Researcher: The target is a bacterial protein tyrosine phosphatase.

Target sequence: MKKVLILCTGNSCRSQMADGWLNHLTSSDEVEVYSAGTHPEKVNPYAIKVMRKYGIDISENTSNNVLEYKDVNFDYVITVCDSAKELCPVFPSSNVLHESFPDPAKARGKEEELIKIYSKVCKSLKIYIEQFVKKYLS

Starting minibinder sequence: NEEEEYREEKEEEEADLMGDLYDALDEMKEAVKKGDIKNAKKIKKKIEELIYKFEEFMKTLPEEELEKAKEKFEKFMKEFEKAVKKIQ

In silico complex, binder last:
Amino acid sequence: MKKVLILCTGNSCRSQMADGWLNHLTSSDEVEVYSAGTHPEKVNPYAIKVMRKYGIDISENTSNNVLEYKDVNFDYVITVCDSAKELCPVFPSSNVLHESFPDPAKARGKEEELIKIYSKVCKSLKIYIEQFVKKYLS
Amino acid sequence: NEEEEYREEKEEEEADLMGDLYDALDEMKEAVKKGDIKNAKKIKKKIEELIYKFEEFMKTLPEEELEKAKEKFEKFMKEFEKAVKKIQ
Repeated sequence: MKKVLILCTGNSCRSQMADGWLNHLTSSDEVEVYSAGTHPEKVNPYAIKVMRKYGIDISENTSNNVLEYKDVNFDYVITVCDSAKELCPVFPSSNVLHESFPDPAKARGKEEELIKIYSKVCKSLKIYIEQFVKKYLS
Repeated sequence: NEEEEYREEKEEEEADLMGDLYDALDEMKEAVKKGDIKNAKKIKKKIEELIYKFEEFMKTLPEEELEKAKEKFEKFMKEFEKAVKKIQ
């Protein structure tokens, strides 16, 4: 059983979409997926919409504070935004990986334009998680 | 390789079609919530057309991909059926 934590600031967009991809691409019997942030928020509705196109439902996910997991021994900790790098010392025994993704929640505009921005980040996260699974969990 | 590129292309086409289905379903659910039953029935017919389009798309998939697409489609169909019952 491998335990993987995905970190971002709000745990509302990037880490939630990555959480959804990792669960989708792995068996819950083999991989336990966690995600958290320093300033947890609700799961972003646009993140839910774009993930649904791929048959992945993250609408029931919770947004969690990283401190809830401070006593968990993770095999991997993945930071998906630059500010989350500062949390690496919280998990000293974990293999820490980092890949920065744009924050789609900073975008402003019409719903159609926002959906395009969230979709682009979602696809980038998909590609990254596929590579992670292949390299580290296969 | 060409096989990988073909699968990726089909996956994106599937996601676009599923997006169309869920967008229309969201519209139908909103119409039902507002009590706009005439509009909800109009959107239901739109969804039925999109369902046919998705079923035609599934015929283009190899067997392994078809089984994955059927699972996603069944989840959508369950949500659609629930929303249709509320039109009554």

Modeller: Every structure and binding effect discussed here is computed, not measured.

Researcher: If A15G+E79K goes into the binder, is the complex predicted to be more or less stable?

Modeller: More stable, so this becomes the baseline. In helix 1, A15 rests against target K53 and Y54, whereas glycine only grazes K53. In helix 3, E79 has no steady partner, but lysine forms a salt bridge with target D57. The binder also shifts: E11 and E12 lose their links to target K126, K123 and Y54, while D16 and D23 pair with target K53 and K49, and Y22 reaches target D57. Removing a methyl group and reversing a charge may both encourage this placement.

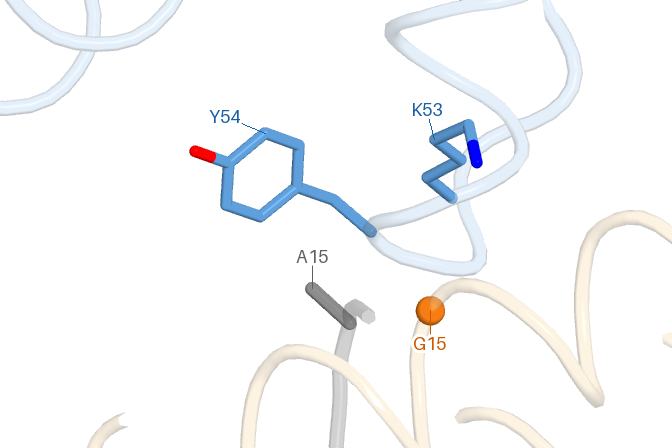
A15G beside target K53 and Y54, with the old side chain gray, the new one orange and target residues blue. Throughout, dashed lines are the polar contacts of just the one model drawn; only those that persist from model to model count as bonds in the text.

Researcher: How would you describe the impact of D16N+K75E on binding?

Modeller: Negative, by the prediction, so the baseline stays. Binder D16 has a salt bridge with target K53, which neutral asparagine hardly reaches. In helix 3, position 75 loses its faint contact with target H24. Asparagine is close to aspartate in shape, so the missing charge is a plausible cause, though K75E may contribute.

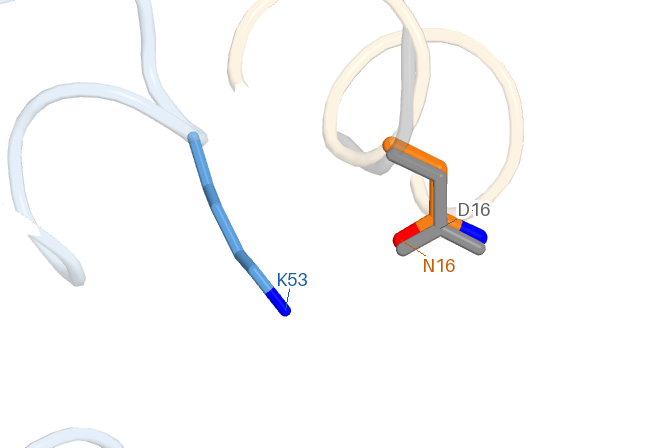
D16N beside target K53.

Researcher: Choose one label for M18I+K72E: beneficial, detrimental, or neutral.

Modeller: Detrimental, with a large predicted loss. In the baseline, binder M18 lies against target G55, and binder K72 against target Y54 and G55. The variant cannot be placed reliably, so its contacts are unknown. A branched isoleucine may fit poorly where flexible methionine sits, or glutamate may be unwelcome near that loop.

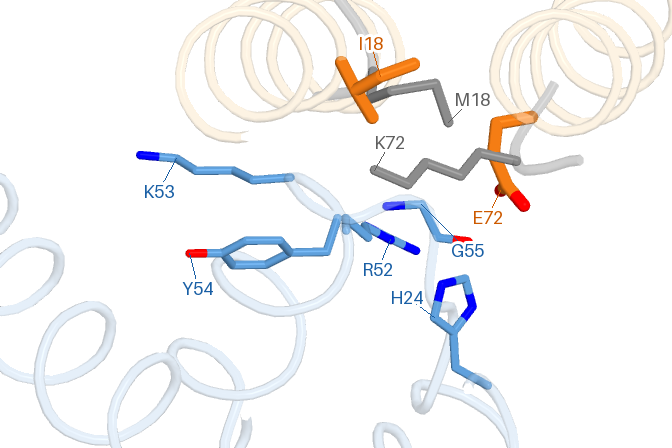
K72E and M18I with target H24, R52, K53, Y54 and G55.

Researcher: Would K72L+K79Y make the modelled complex more or less stable?

Modeller: Much less stable, with no dependable binding arrangement. Tyrosine cannot reproduce the salt bridge from binder K79 to target D57, and leucine changes the side chain facing target Y54 and G55. The lost charge pair is a reasonable suspect, but this step does not separate the edits.

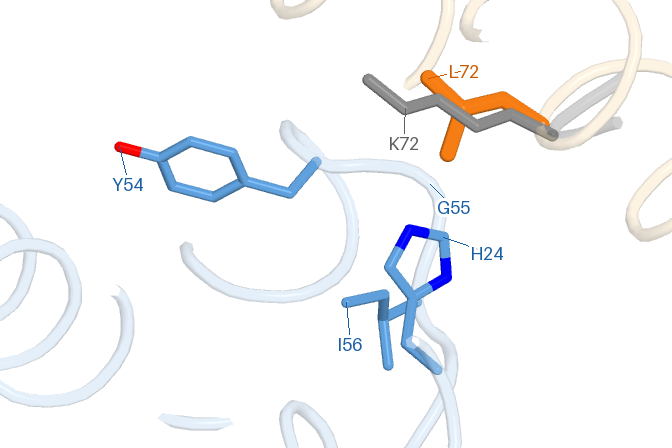
K72L laid onto the baseline pose, with target H24, Y54, G55 and I56.

Researcher: What is the expected impact of G15I+Y22R on binding?

Modeller: Strongly negative, most likely, and the binder's position becomes uncertain. Isoleucine adds bulk where glycine sits close to target K53. Arginine replaces an aromatic ring lying against target R52 and D57, and could bring a positive charge next to R52. Crowding and repulsion are both possible explanations.

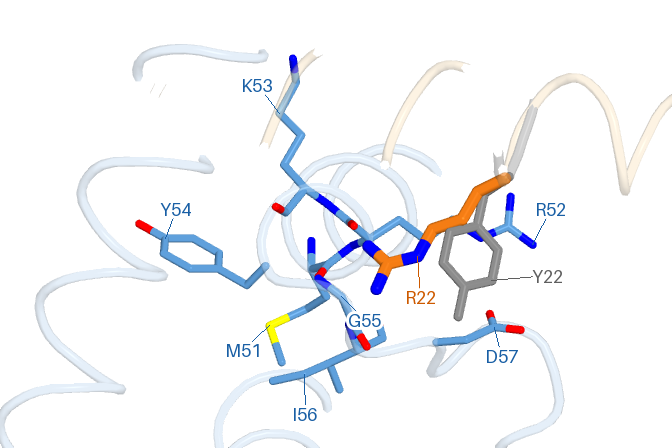
Y22R laid onto the baseline pose, with the target stretch from M51 to D57.

Researcher: Is M18Q+K29Y beneficial, detrimental, or neutral?

Modeller: Detrimental, as modelled. Glutamine keeps methionine's contact with target G55 and adds target K53, while binder K72 gains a hydrogen bond to the backbone of target Y54. However, binder D16 loses its salt bridge to target K53, and position 29 in helix 1 no longer brushes target E60. The added contacts apparently do not make up for what is lost.

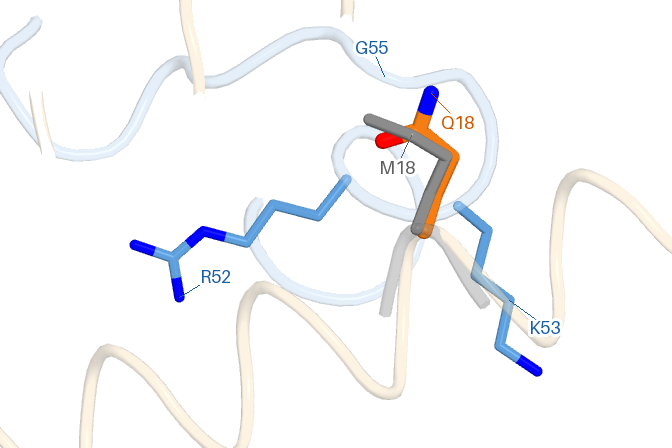
M18Q with target R52, K53 and G55.

Researcher: With D26L+K79Y in the binder, should the complex be more or less stable?

Modeller: Far less stable in the prediction, and no trustworthy placement emerges. In the baseline, binder D26 pairs with target R52 and binder K79 with target D57. Neither replacement is charged, so helices 1 and 3 each give up a salt bridge. Both variants containing K79Y fare badly, although each carries another edit.

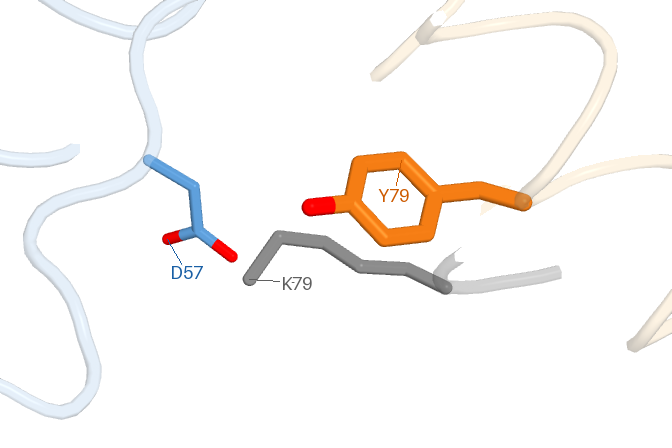
K79Y beside target D57.

Researcher: How would you describe the effect of G19M+K79I on binding?

Modeller: Negative, going by the prediction, and the bound geometry is unresolved. Binder G19, in helix 1, only skims target R52, and a long methionine there may be hard to accommodate. Isoleucine at 79 also removes the charge that pairs with target D57, so I cannot conclude that position 19 has to stay glycine.

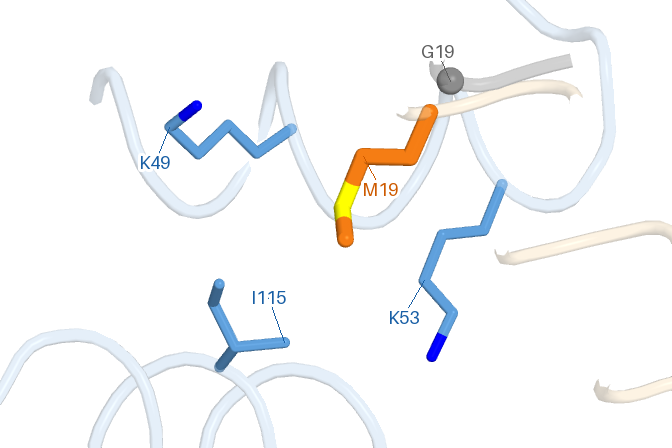
G19M with target K49, K53 and I115.

Researcher: Which label fits Y22E+K79E: beneficial, detrimental, or neutral?

Modeller: Detrimental, by a wide computed margin. Binder Y22 and K79 both meet target D57 in the baseline. The edits remove the ring and the salt bridge, and would put negative charges beside that aspartate. Repulsion is a natural inference, though there is no reliable structure to confirm it.

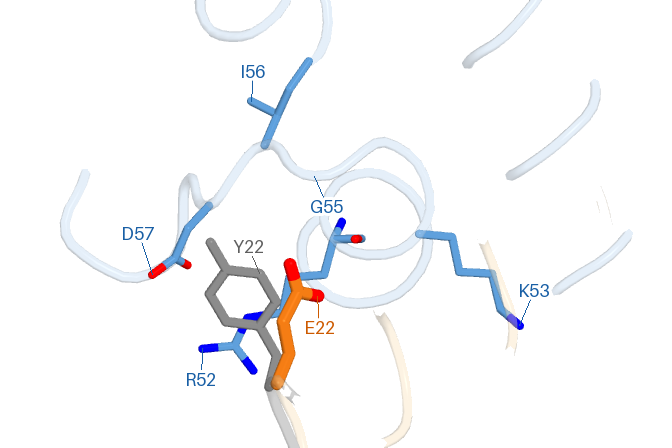
Y22E laid onto the baseline pose, with target R52, K53, G55, I56 and D57.

Researcher: If E71K+K72I goes in, is the predicted complex more or less stable?

Modeller: More stable, and both edits join the baseline. Binder position 71 has no steady target contact before or after. K72 touches target Y54 and G55, whereas isoleucine keeps only G55. A compact nonpolar side chain may suit the exposed backbone of that glycine, but the contacts alone do not explain the gain, and E71K could act indirectly.

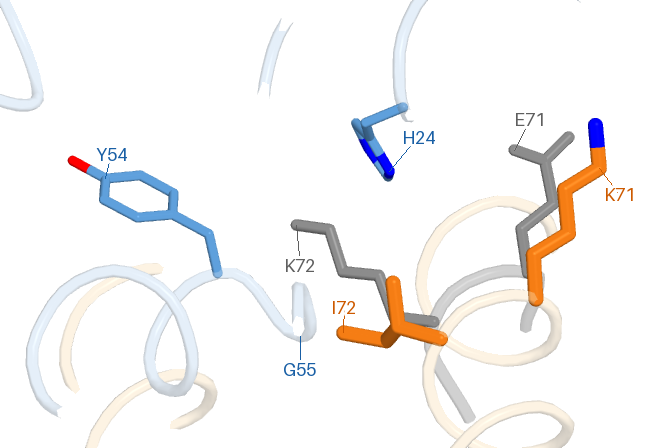
K72I and E71K with target H24, Y54 and G55.

Researcher: What impact on binding do you expect from G15A+I43V?

Modeller: A large negative one is predicted. Binder position 43, in helix 2, makes no steady target contact either way. Alanine at 15 again presses against target K53 and Y54, and the binder shifts. Its E11 and E12 recover their starting salt bridges to target K126 and K123, and its M18 meets target K53, while its Y22 and K79 stop nestling against target D57. This roughly reverses the first step, suggesting that one methyl group influences the whole placement, though I43V could also matter.

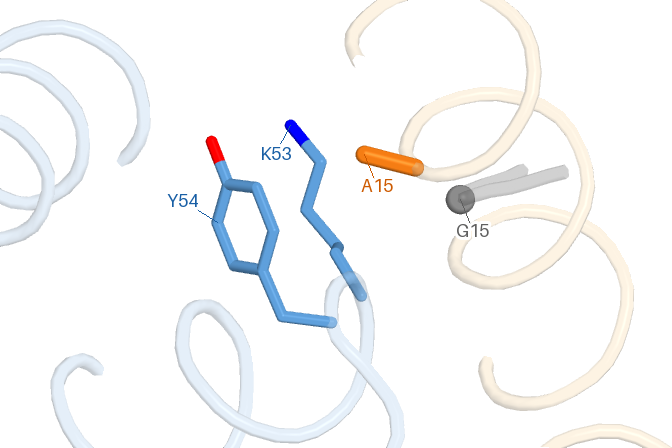
G15A beside target K53 and Y54.

Researcher: Choose a label for K75T+K79N: beneficial, detrimental, or neutral.

Modeller: Detrimental, and heavily so in the prediction, which finds no convincing way to seat the binder. Its K75 lightly touches target H24, and its K79 pairs with target D57. Both replacements are shorter and uncharged, so helix 3 probably loses reach as well as attraction. A polar group alone may not be enough at 79.

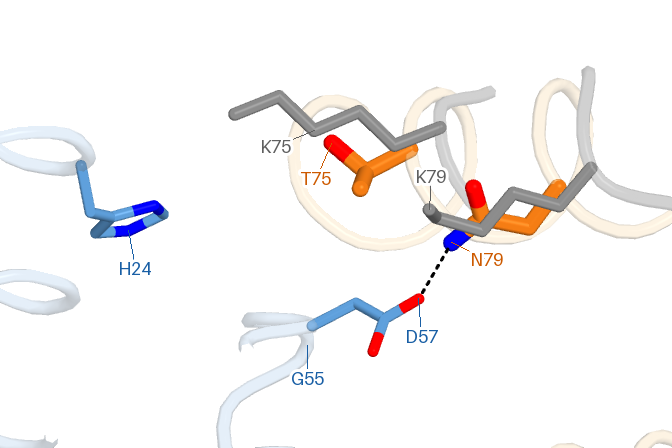
K79N and K75T with target H24, G55 and D57.

Researcher: Would the complex be more or less stable with G15V+Y22S?

Modeller: Much less stable, as computed, with the binder's orientation left in doubt. Valine puts a branched side chain near target K53, where glycine has none. Serine keeps a hydroxyl but lacks the ring that tyrosine lays against target R52 and D57. Either change could account for the loss.

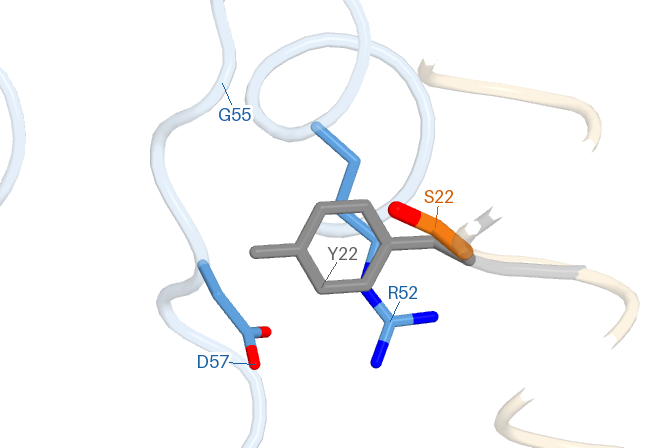
Y22S laid onto the baseline pose, with target R52, G55 and D57.

Researcher: How would you describe the impact of G15Y+D26E?

Modeller: Very negative for predicted binding, again without a reliable arrangement. Glutamate preserves the charge that binder D26 offers target R52, though its extra length could disturb the pairing. Tyrosine in place of glycine near target K53 is the more drastic edit, and crowding would fit the results with alanine, valine and isoleucine there.

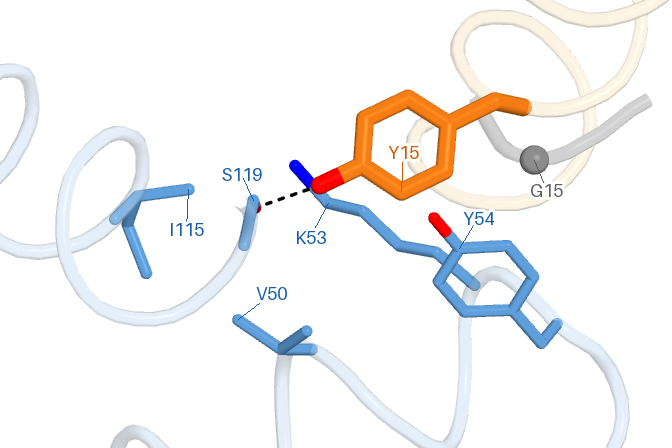
G15Y with target V50, K53, Y54, I115 and S119.

Researcher: Would you call G19V+D23E beneficial, detrimental, or neutral?

Modeller: Beneficial, according to the prediction, and both edits enter the baseline. Going into this step, binder G19 has no steady contact, whereas valine settles against target K49, R52 and K53. These residues have long hydrocarbon stems beneath their charged tips, which could cradle a small nonpolar group. Binder E23 keeps the salt bridge that aspartate makes with target K49, and binder K79 lies less snugly against target D57 but remains paired with it. Valine's new contacts are the likelier source of the gain, though the edits are not tested apart.

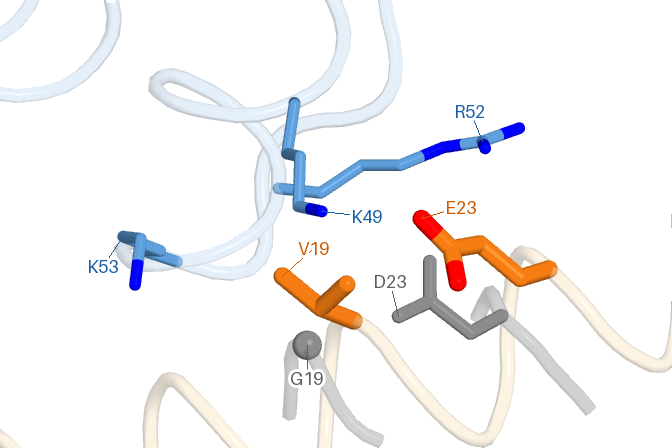
G19V and D23E with target K49, R52 and K53.

Researcher: If E56K+E67K goes into the binder, is the complex more or less stable?

Modeller: About equally stable in the prediction, so the baseline is kept. Binder positions 56, in helix 2, and 67, in helix 3, have no steady target contact with either charge. Adding positive charge at these sites seems to make little difference.

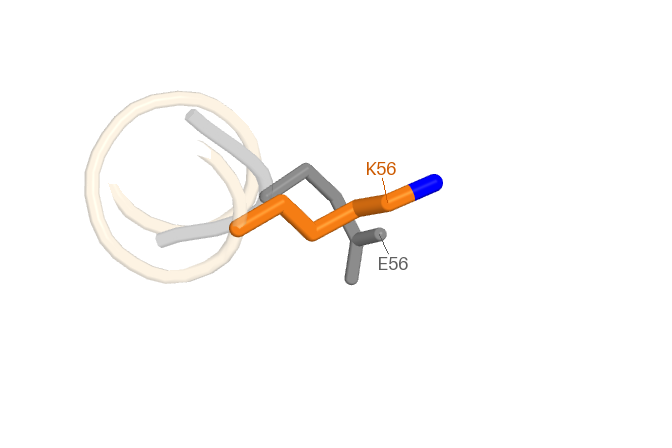
E56K, with no target residue close enough to be drawn.

Researcher: Which design is the best overall?

Modeller: The one carrying A15G+G19V+D23E+E71K+K72I+E79K. It is predicted to bind far better than the start, with a confidently modelled interface.

Final sequence: NEEEEYREEKEEEEGDLMVDLYEALDEMKEAVKKGDIKNAKKIKKKIEELIYKFEEFMKTLPEEELEKAKKIFEKFMKKFEKAVKKIQ

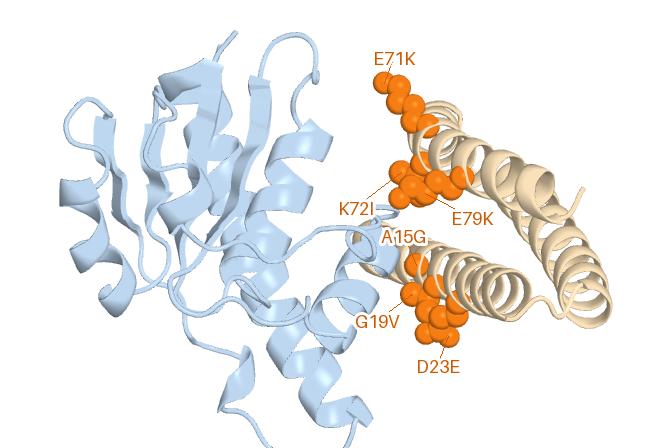
The whole final complex, with the target pale blue, the binder pale orange and side chains that differ from the start as orange spheres.

Researcher: What does this target want from a binder?

Modeller: The predictions favor charges matched to the target's basic helix and the acidic loop after it. Acidic binder residues D16, E23 and D26 pair with target K53, K49 and R52, respectively. Binder K79 and K29 pair with target D57 and E60, and binder K75 hydrogen bonds to target H24.

Among those polar contacts, they favor close nonpolar ones: a compact valine at binder position 19 against target K49, R52 and K53, tyrosine at 22 against target R52 and D57, and methionine at 18 and isoleucine at 72 over target G55. Glycine at binder position 15 appears to allow this placement.

They argue against adding a side chain at 15, removing the ring at 22, replacing the methionine at 18, neutralizing 16 or 26, giving up the lysine at 79, or making 72 or 75 acidic. Because the edits all come in pairs, each preference is an inference, best supported at positions 15, 22 and 79, where several variants agree.